Designing a minibinder for a Dothideomycetes peptidylprolyl isomerase

The target is a peptidylprolyl isomerase from Dothideomycetes: MGVEKQTINPGNGADKPKKGDDVTMEYTGYLFDSSAKDNKGKKFDSSVGRADFITKIGLGRVIKGWDEGILGNASQEGMSLGEKATLTISSDYGYGSRGFPGHIPPNSSLVFDVELKAINGKTA

The starting minibinder is: GEEEEELEKIYVEYFKKKDPRFAKLFKLMRKKYKKEYSVRELFEIVEENMDIMSDTMLEEIIKELESQ

Modelled complex:
Amino acid sequence: MGVEKQTINPGNGADKPKKGDDVTMEYTGYLFDSSAKDNKGKKFDSSVGRADFITKIGLGRVIKGWDEGILGNASQEGMSLGEKATLTISSDYGYGSRGFPGHIPPNSSLVFDVELKAINGKTA
Amino acid sequence: GEEEEELEKIYVEYFKKKDPRFAKLFKLMRKKYKKEYSVRELFEIVEENMDIMSDTMLEEIIKELESQ
């Protein structure tokens, strides 16, 4: 399955990140839980209330679901500047069969609310 | 044993060279999960995730392990 993006608020449609760009993100990550509202189980990570998260995208510096969800892939468009989206990420595009002891169970799918706030310092 | 302690020292130096926060994480995980995971297994878990773990997630995990 990989990653599925559902747009919550559209971005400007014109400015899309490319591999190697610095992206500035606001995000909240949840363990996938089909019994929870919007499949959002336990929150395991968030930038909300803290500095926005800046990373180079497409270089494996974030989980694969982020690289492909933000940049897009053959099956779906990437994000554009200002876009808010929900990313639903299978475990092989996340933290895999090992997870991380005490925090991410083995084989966990993930749900992220994300906002692309800047590309190389350019804001919406 | 002595072999695991020797490997632990090698792995701590490996992480210190890359990012000292992950050396700290590794040592704390060794203390917590020594019975569940070998030193090599814990090295692999930390090493596989060090490039994809956010600063926030890392800080929270360290705080939780330190509180135990």

All structures and outcomes described here are computed predictions, and none has been measured in an experiment.

1. The first mutant gives the binder glutamate in place of Lys17, lysine in place of Ile52 and asparagine in place of Thr56. The modelled interface improves, and this becomes the current lead. Position 17, in helix 1, makes no lasting target contact with either side chain. Loop residue 52 leaves target Val62, stays against Ile63 and Tyr95, and adds a backbone hydrogen bond to the tyrosine. In helix 4, Asn56 retains threonine's hydrogen bond to target Arg50 and also bonds to the backbone of target Ser46, while binder Met57 gains contact with target Phe44, Asp45 and His103. This mutant alone cannot show which replacement helps.

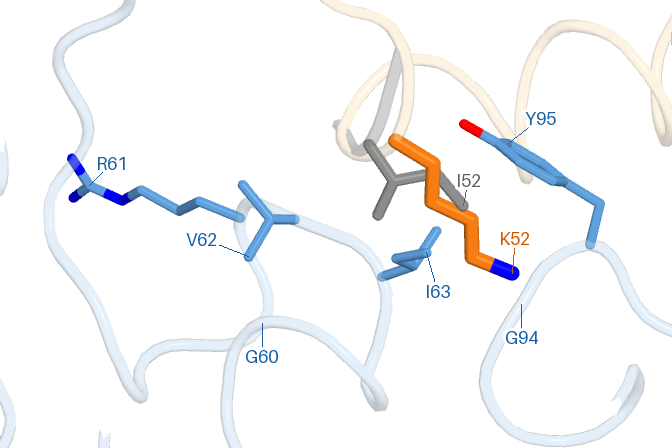
Lysine in place of binder Ile52 near target Val62, Ile63 and Tyr95, with the old side chain gray, the new one orange and target residues blue. Throughout, dashed lines are the polar contacts of just the one model drawn; only those that persist from model to model count as bonds in the text.

2. With threonine back in place of Asn56, the design ranks lower, so asparagine stays. Threonine still rests against target Arg50, but the hydrogen bonds to that residue and to the target's Ser46 backbone are gone. This reversal isolates position 56 and suggests that asparagine's amide reaches partners that the shorter hydroxyl side chain serves less well.

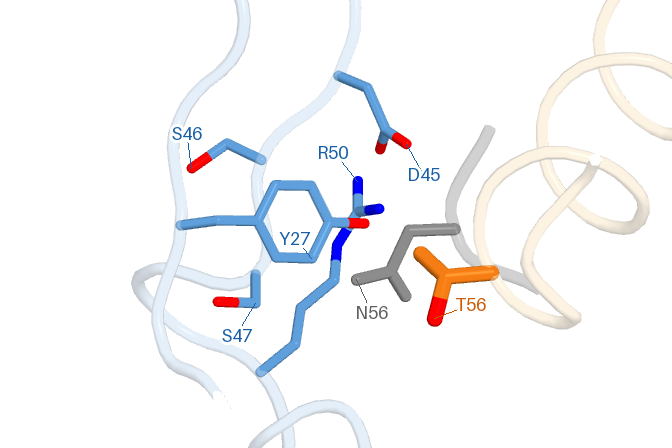
Threonine in place of binder Asn56, beside target Ser46 and Arg50.

3. Asparagine in place of Tyr37, in a binder loop, makes a much poorer predicted binder. The tyrosine lies against target Pro101, whereas asparagine finds no stable partner. Aromatic rings pair well with the ring of proline, and a small polar amide probably cannot supply the same surface.

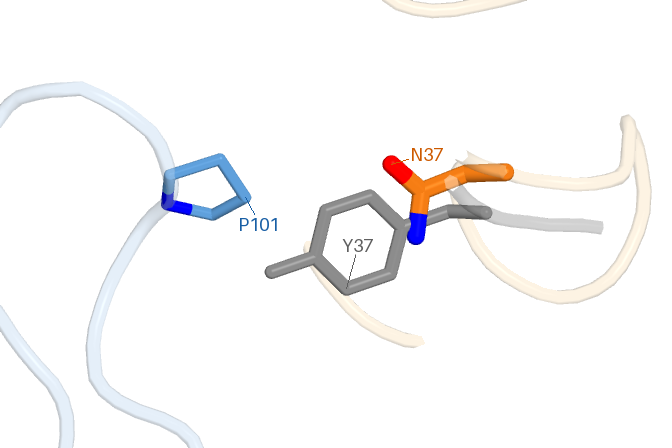
Asparagine in place of binder Tyr37, with target Pro101.

4. Valine in place of Asn56 comes out far behind in the prediction. It touches target Arg50, but its hydrocarbon side chain cannot hydrogen-bond to that residue or to the target's Ser46 backbone. Binder Glu59 also loses its salt bridge to target Arg50. Simply occupying the space at position 56 appears insufficient.

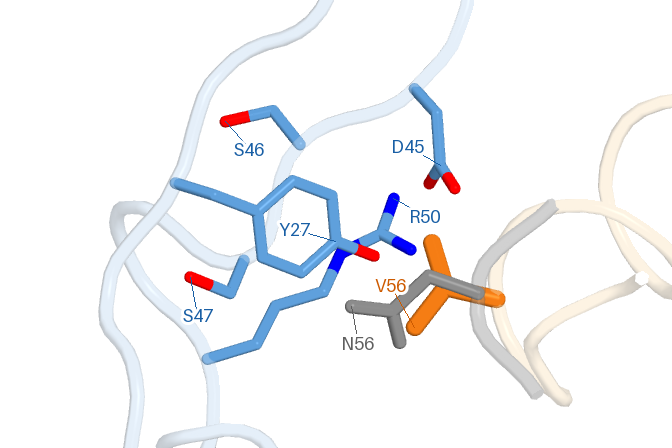
Valine in place of binder Asn56, near target Ser46 and Arg50.

5. Restoring isoleucine in place of Lys52 is predicted to stabilize the complex, and this mutant becomes the current lead. The residue gives up target Ile63 and the backbone hydrogen bond to target Tyr95, but stays against that tyrosine and regains target Val62. Binder Asn56 also acquires a hydrogen bond to target Tyr27. A branched hydrocarbon plausibly suits this nonpolar patch better than a charged chain, so the first mutant seems to have advanced despite its lysine.

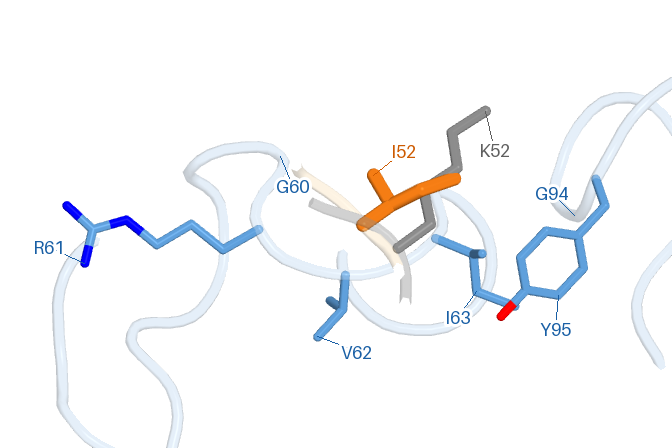
Isoleucine in place of binder Lys52, with target Val62, Ile63 and Tyr95.

6. With arginine in place of Met57, in helix 4, the modelled interface deteriorates sharply. Methionine nestles among target Phe44, Asp45, Tyr95 and Ile104, a largely hydrophobic setting. The mutant cannot be placed reliably on the target, so its contacts are unknown. One reasonable inference is that burying a large charged group here costs too much, even with an aspartate nearby.

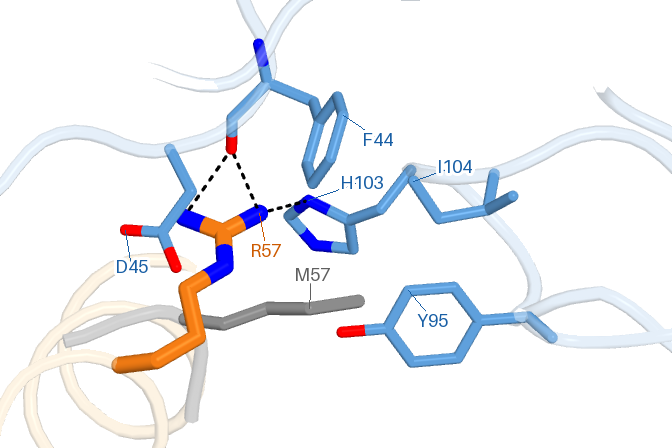
Arginine in place of binder Met57, with target Phe44, Asp45, Tyr95 and Ile104.

7. Glutamine in place of Asn56 ranks far lower than the current lead. It preserves the hydrogen bond to target Arg50 but loses those to target Tyr27 and the Ser46 backbone, along with its own backbone bond to Arg50. Binder Met57 also parts from target Phe44. The amide is the same, so the extra methylene probably carries it out of register with its partners.

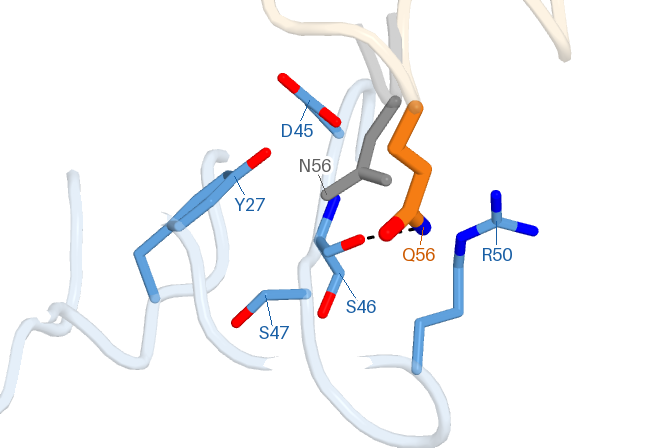
Glutamine in place of binder Asn56, among target Tyr27, Ser46 and Arg50.

8. Methionine in place of Ile52 is predicted to destabilize the complex substantially. Contact with target Val62 survives, but contact with target Tyr95 does not, and binder Met57 again loses target Phe44. Since both side chains are hydrophobic, the difference likely lies in shape: a flexible, unbranched chain may fit less snugly than compact isoleucine.

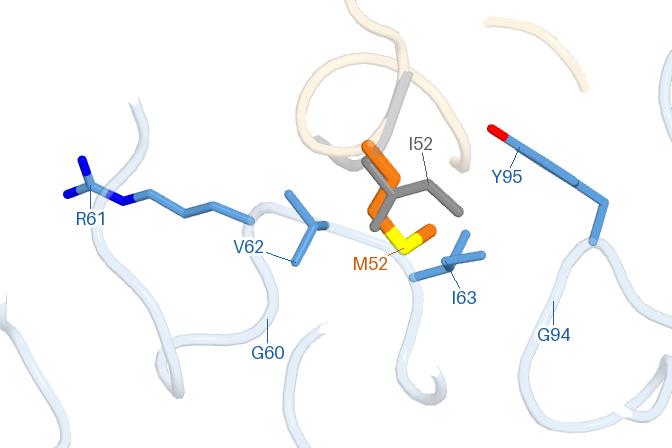
Methionine in place of binder Ile52, beside target Val62 and Tyr95.

9. This mutant combines isoleucine in place of Glu48, aspartate in place of Asn56 and arginine in place of Glu60. It falls far behind in the prediction. Position 48, in helix 3, loses its salt bridge to target Arg98 and now only grazes it. Asp56 forms a salt bridge with target Arg50 but lacks the hydrogen bonds to target Tyr27 and Ser46. In helix 4, position 60 switches its salt bridge from target Arg50 to Asp45 and bonds to the target's Phe44 backbone. Binder Met57 and Glu59 lose target Phe44 and Arg50, respectively. The new pairings apparently fail to offset the losses, though no single replacement can be blamed.

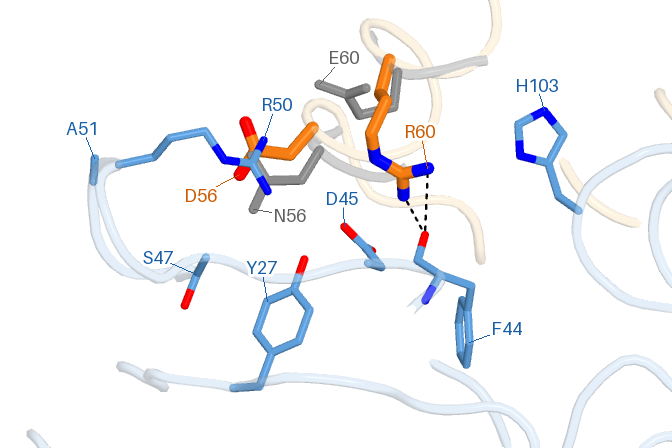
Aspartate in place of binder Asn56 and arginine in place of binder Glu60, with target Tyr27, Phe44, Asp45 and Arg50.

10. Phenylalanine in place of Leu25, leucine in place of Ile52 and histidine in place of Glu64 together give a far poorer predicted binder. In the current lead, Leu25 in helix 2 meets target Phe100, Ile52 meets target Val62 and Tyr95, and Glu64 in helix 4 hydrogen-bonds to target His103. The prediction yields no trustworthy arrangement for the mutant, so contacts cannot explain the drop or divide it among the replacements.

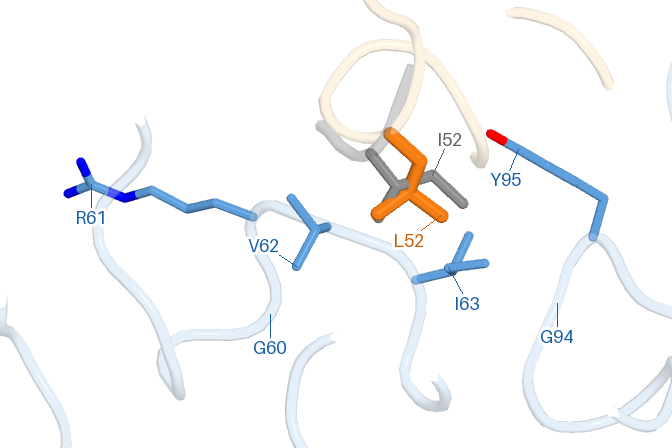
Leucine in place of binder Ile52, with target Val62 and Tyr95.

11. Tryptophan in place of Ile52 makes the modelled interface deteriorate greatly. The indole touches target Val62 but misses Tyr95. Binder Asn49 picks up contact with that target tyrosine, while binder Asn56 loses its hydrogen bond to target Tyr27. The bulky ring may shift the loop enough to disturb the start of helix 4.

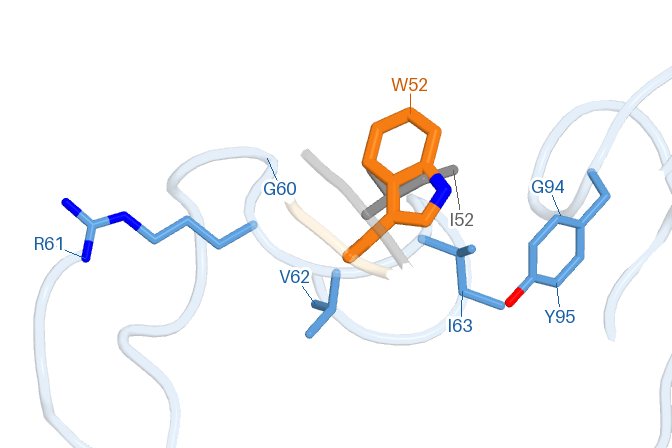
Tryptophan in place of binder Ile52, near target Val62 and Tyr95.

12. The mutant with aspartate in place of Ile52 ranks much lower. It too keeps target Val62 and loses target Tyr95. Beyond the lost contact, a carboxylate beside nonpolar groups probably sheds some of its water without gaining a charged partner in return.

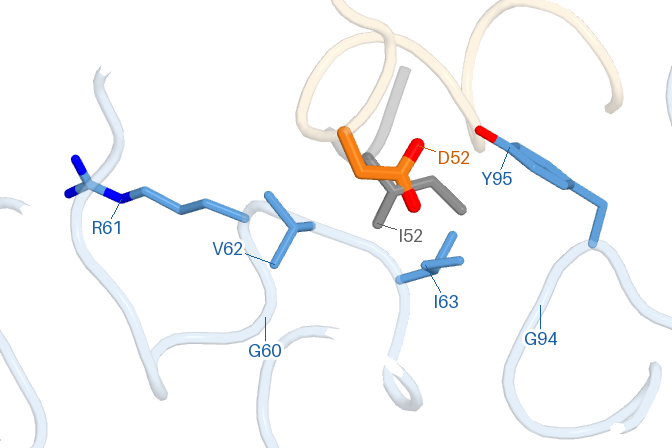
Aspartate in place of binder Ile52, alongside target Val62 and Tyr95.

13. Aspartate in place of Glu60 comes out ahead in the prediction and is carried forward in the current lead. Either acid forms a salt bridge with target Arg50, and the only other change is that binder Glu59 loses its own bridge to that arginine. The contacts therefore do not explain the gain, although a shorter side chain might sacrifice less freedom in making the same pairing.

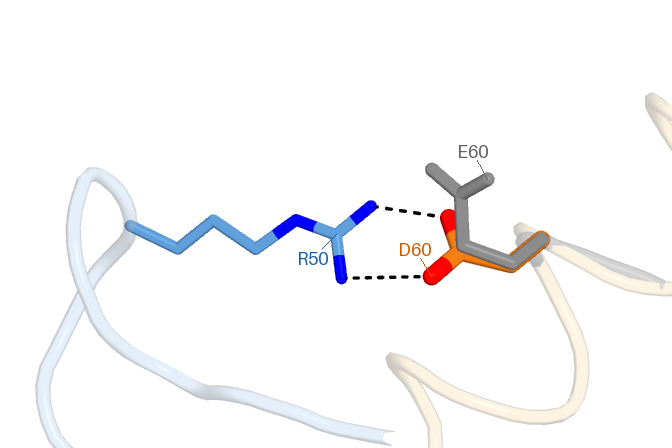
Aspartate in place of binder Glu60, with target Arg50.

14. Tyrosine in place of Asn49, in helix 3, is predicted to destabilize the complex severely. Like asparagine it touches target Phe100, and it also leans on target Tyr95 and hydrogen-bonds to that residue's backbone. These additions leave the outcome unexplained. Crowding by the ring is possible, and extra contacts evidently need not mean a better prediction.

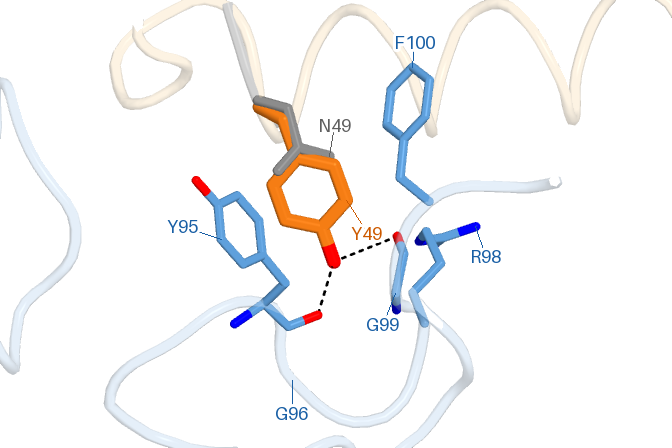
Tyrosine in place of binder Asn49, near target Tyr95 and Phe100.

15. Glutamate in place of Asn56 yields a much poorer predicted binder. The hydrogen bonds to target Tyr27, Ser46 and Arg50 vanish, leaving only glancing contact with target Arg50, Ala51 and Phe53. Binder Ser54 loses its bond to target Tyr27, binder Met57 leaves target Phe44, and binder Asp60 ends up near the like charge of target Asp45. Binder Glu44 gains packing against target Arg98, but the longer acid at position 56 seems to unsettle its whole neighborhood.

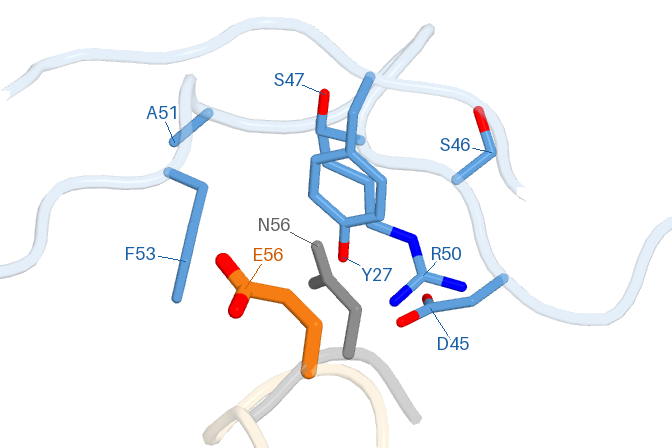
Glutamate in place of binder Asn56, with target Tyr27, Ser46, Arg50, Ala51 and Phe53.

16. Valine in place of Glu41, in helix 3, leaves the ranking essentially unchanged, and the current lead keeps its glutamate. Both side chains merely brush target Arg98. The position appears peripheral, which would explain why exchanging a charge for a hydrocarbon matters so little.

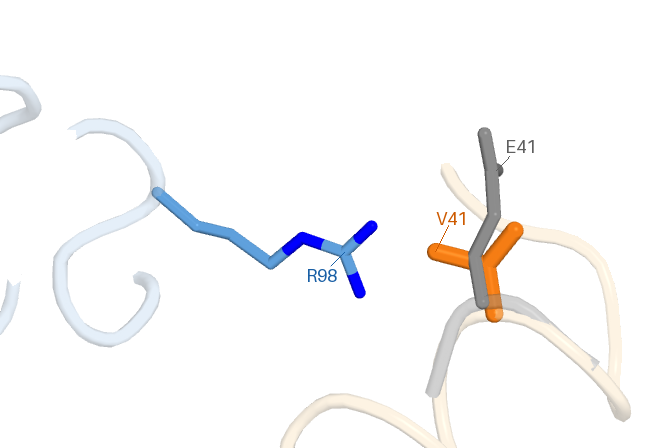
Valine in place of binder Glu41, with target Arg98.

17. With threonine in place of Ile61, in helix 4, the design ranks far lower. Isoleucine spans target Phe100 and His103, whereas threonine keeps only the histidine, adding a hydrogen bond to it. Binder Met57 trades target Tyr95 for Phe100 and His103, and binder Ser54 loses target Phe53. The new polar bond probably cannot repay the missing nonpolar surface and the rearrangement around it.

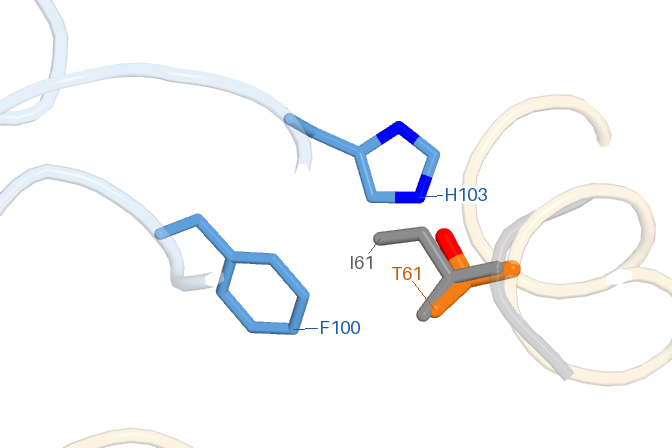
Threonine in place of binder Ile61, beside target Phe100 and His103.

18. Tyrosine in place of Ile52 comes out behind in the prediction, so isoleucine remains. The ring maintains contact with target Val62 and Tyr95 and adds target Ile63. Keeping Tyr95 may be why the setback is milder than with methionine, tryptophan or aspartate, but the contacts do not show why tyrosine trails isoleucine.

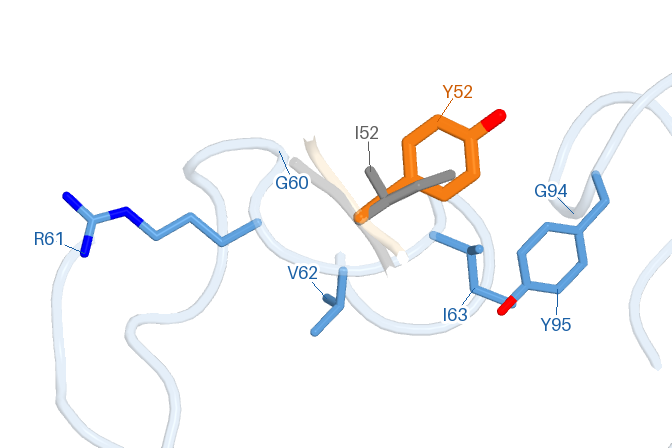
Tyrosine in place of binder Ile52, with target Val62, Ile63 and Tyr95.

The best design overall is mutant 13, which ranks far higher than the starting minibinder in the prediction. It carries glutamate in place of Lys17, asparagine in place of Thr56 and aspartate in place of Glu60. Single replacements support Asn56 and Asp60, while Glu17 is never tested alone.

Its sequence is: GEEEEELEKIYVEYFKEKDPRFAKLFKLMRKKYKKEYSVRELFEIVEENMDIMSDNMLEDIIKELESQ

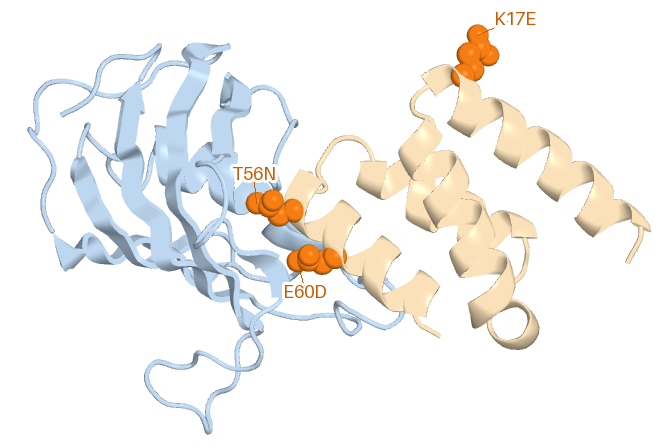
The whole final complex, with the target pale blue, the binder pale orange and the side chains that differ from the start as orange spheres.

Against this target, the predictions favor a binder that covers the Phe100 and Pro101 loop with mostly nonpolar and aromatic side chains. Binder Leu25, Met29, Tyr33, Tyr37, Ile45, Asn49, Met53 and Ile61 provide that cover, and the replacements argue specifically for a ring at 37, a hydrophobic side chain at 61 and modest size at 49. Nearby, isoleucine is the best residue tried at 52, against target Val62 and Tyr95, and methionine at 57 suits the site formed by target Phe44, Tyr95 and Ile104.

On the polar side, the predictions favor exact reach. Binder Asn56 links target Tyr27, Arg50 and the Ser46 backbone, while binder Ser54 bonds to target Tyr27 and Asp45. Aspartate is preferred to glutamate at 60, opposite target Arg50. Binder Glu44 and Glu48 pair with target Arg98, though neither is tested on its own.

The predictions disfavor small polar residues at 37 and 61, arginine at 57, tyrosine at 49, and charged, aromatic or unbranched side chains at 52. At 56 they disfavor every alternative tried, including the closely related glutamine, so length and shape deserve as much attention as chemical class.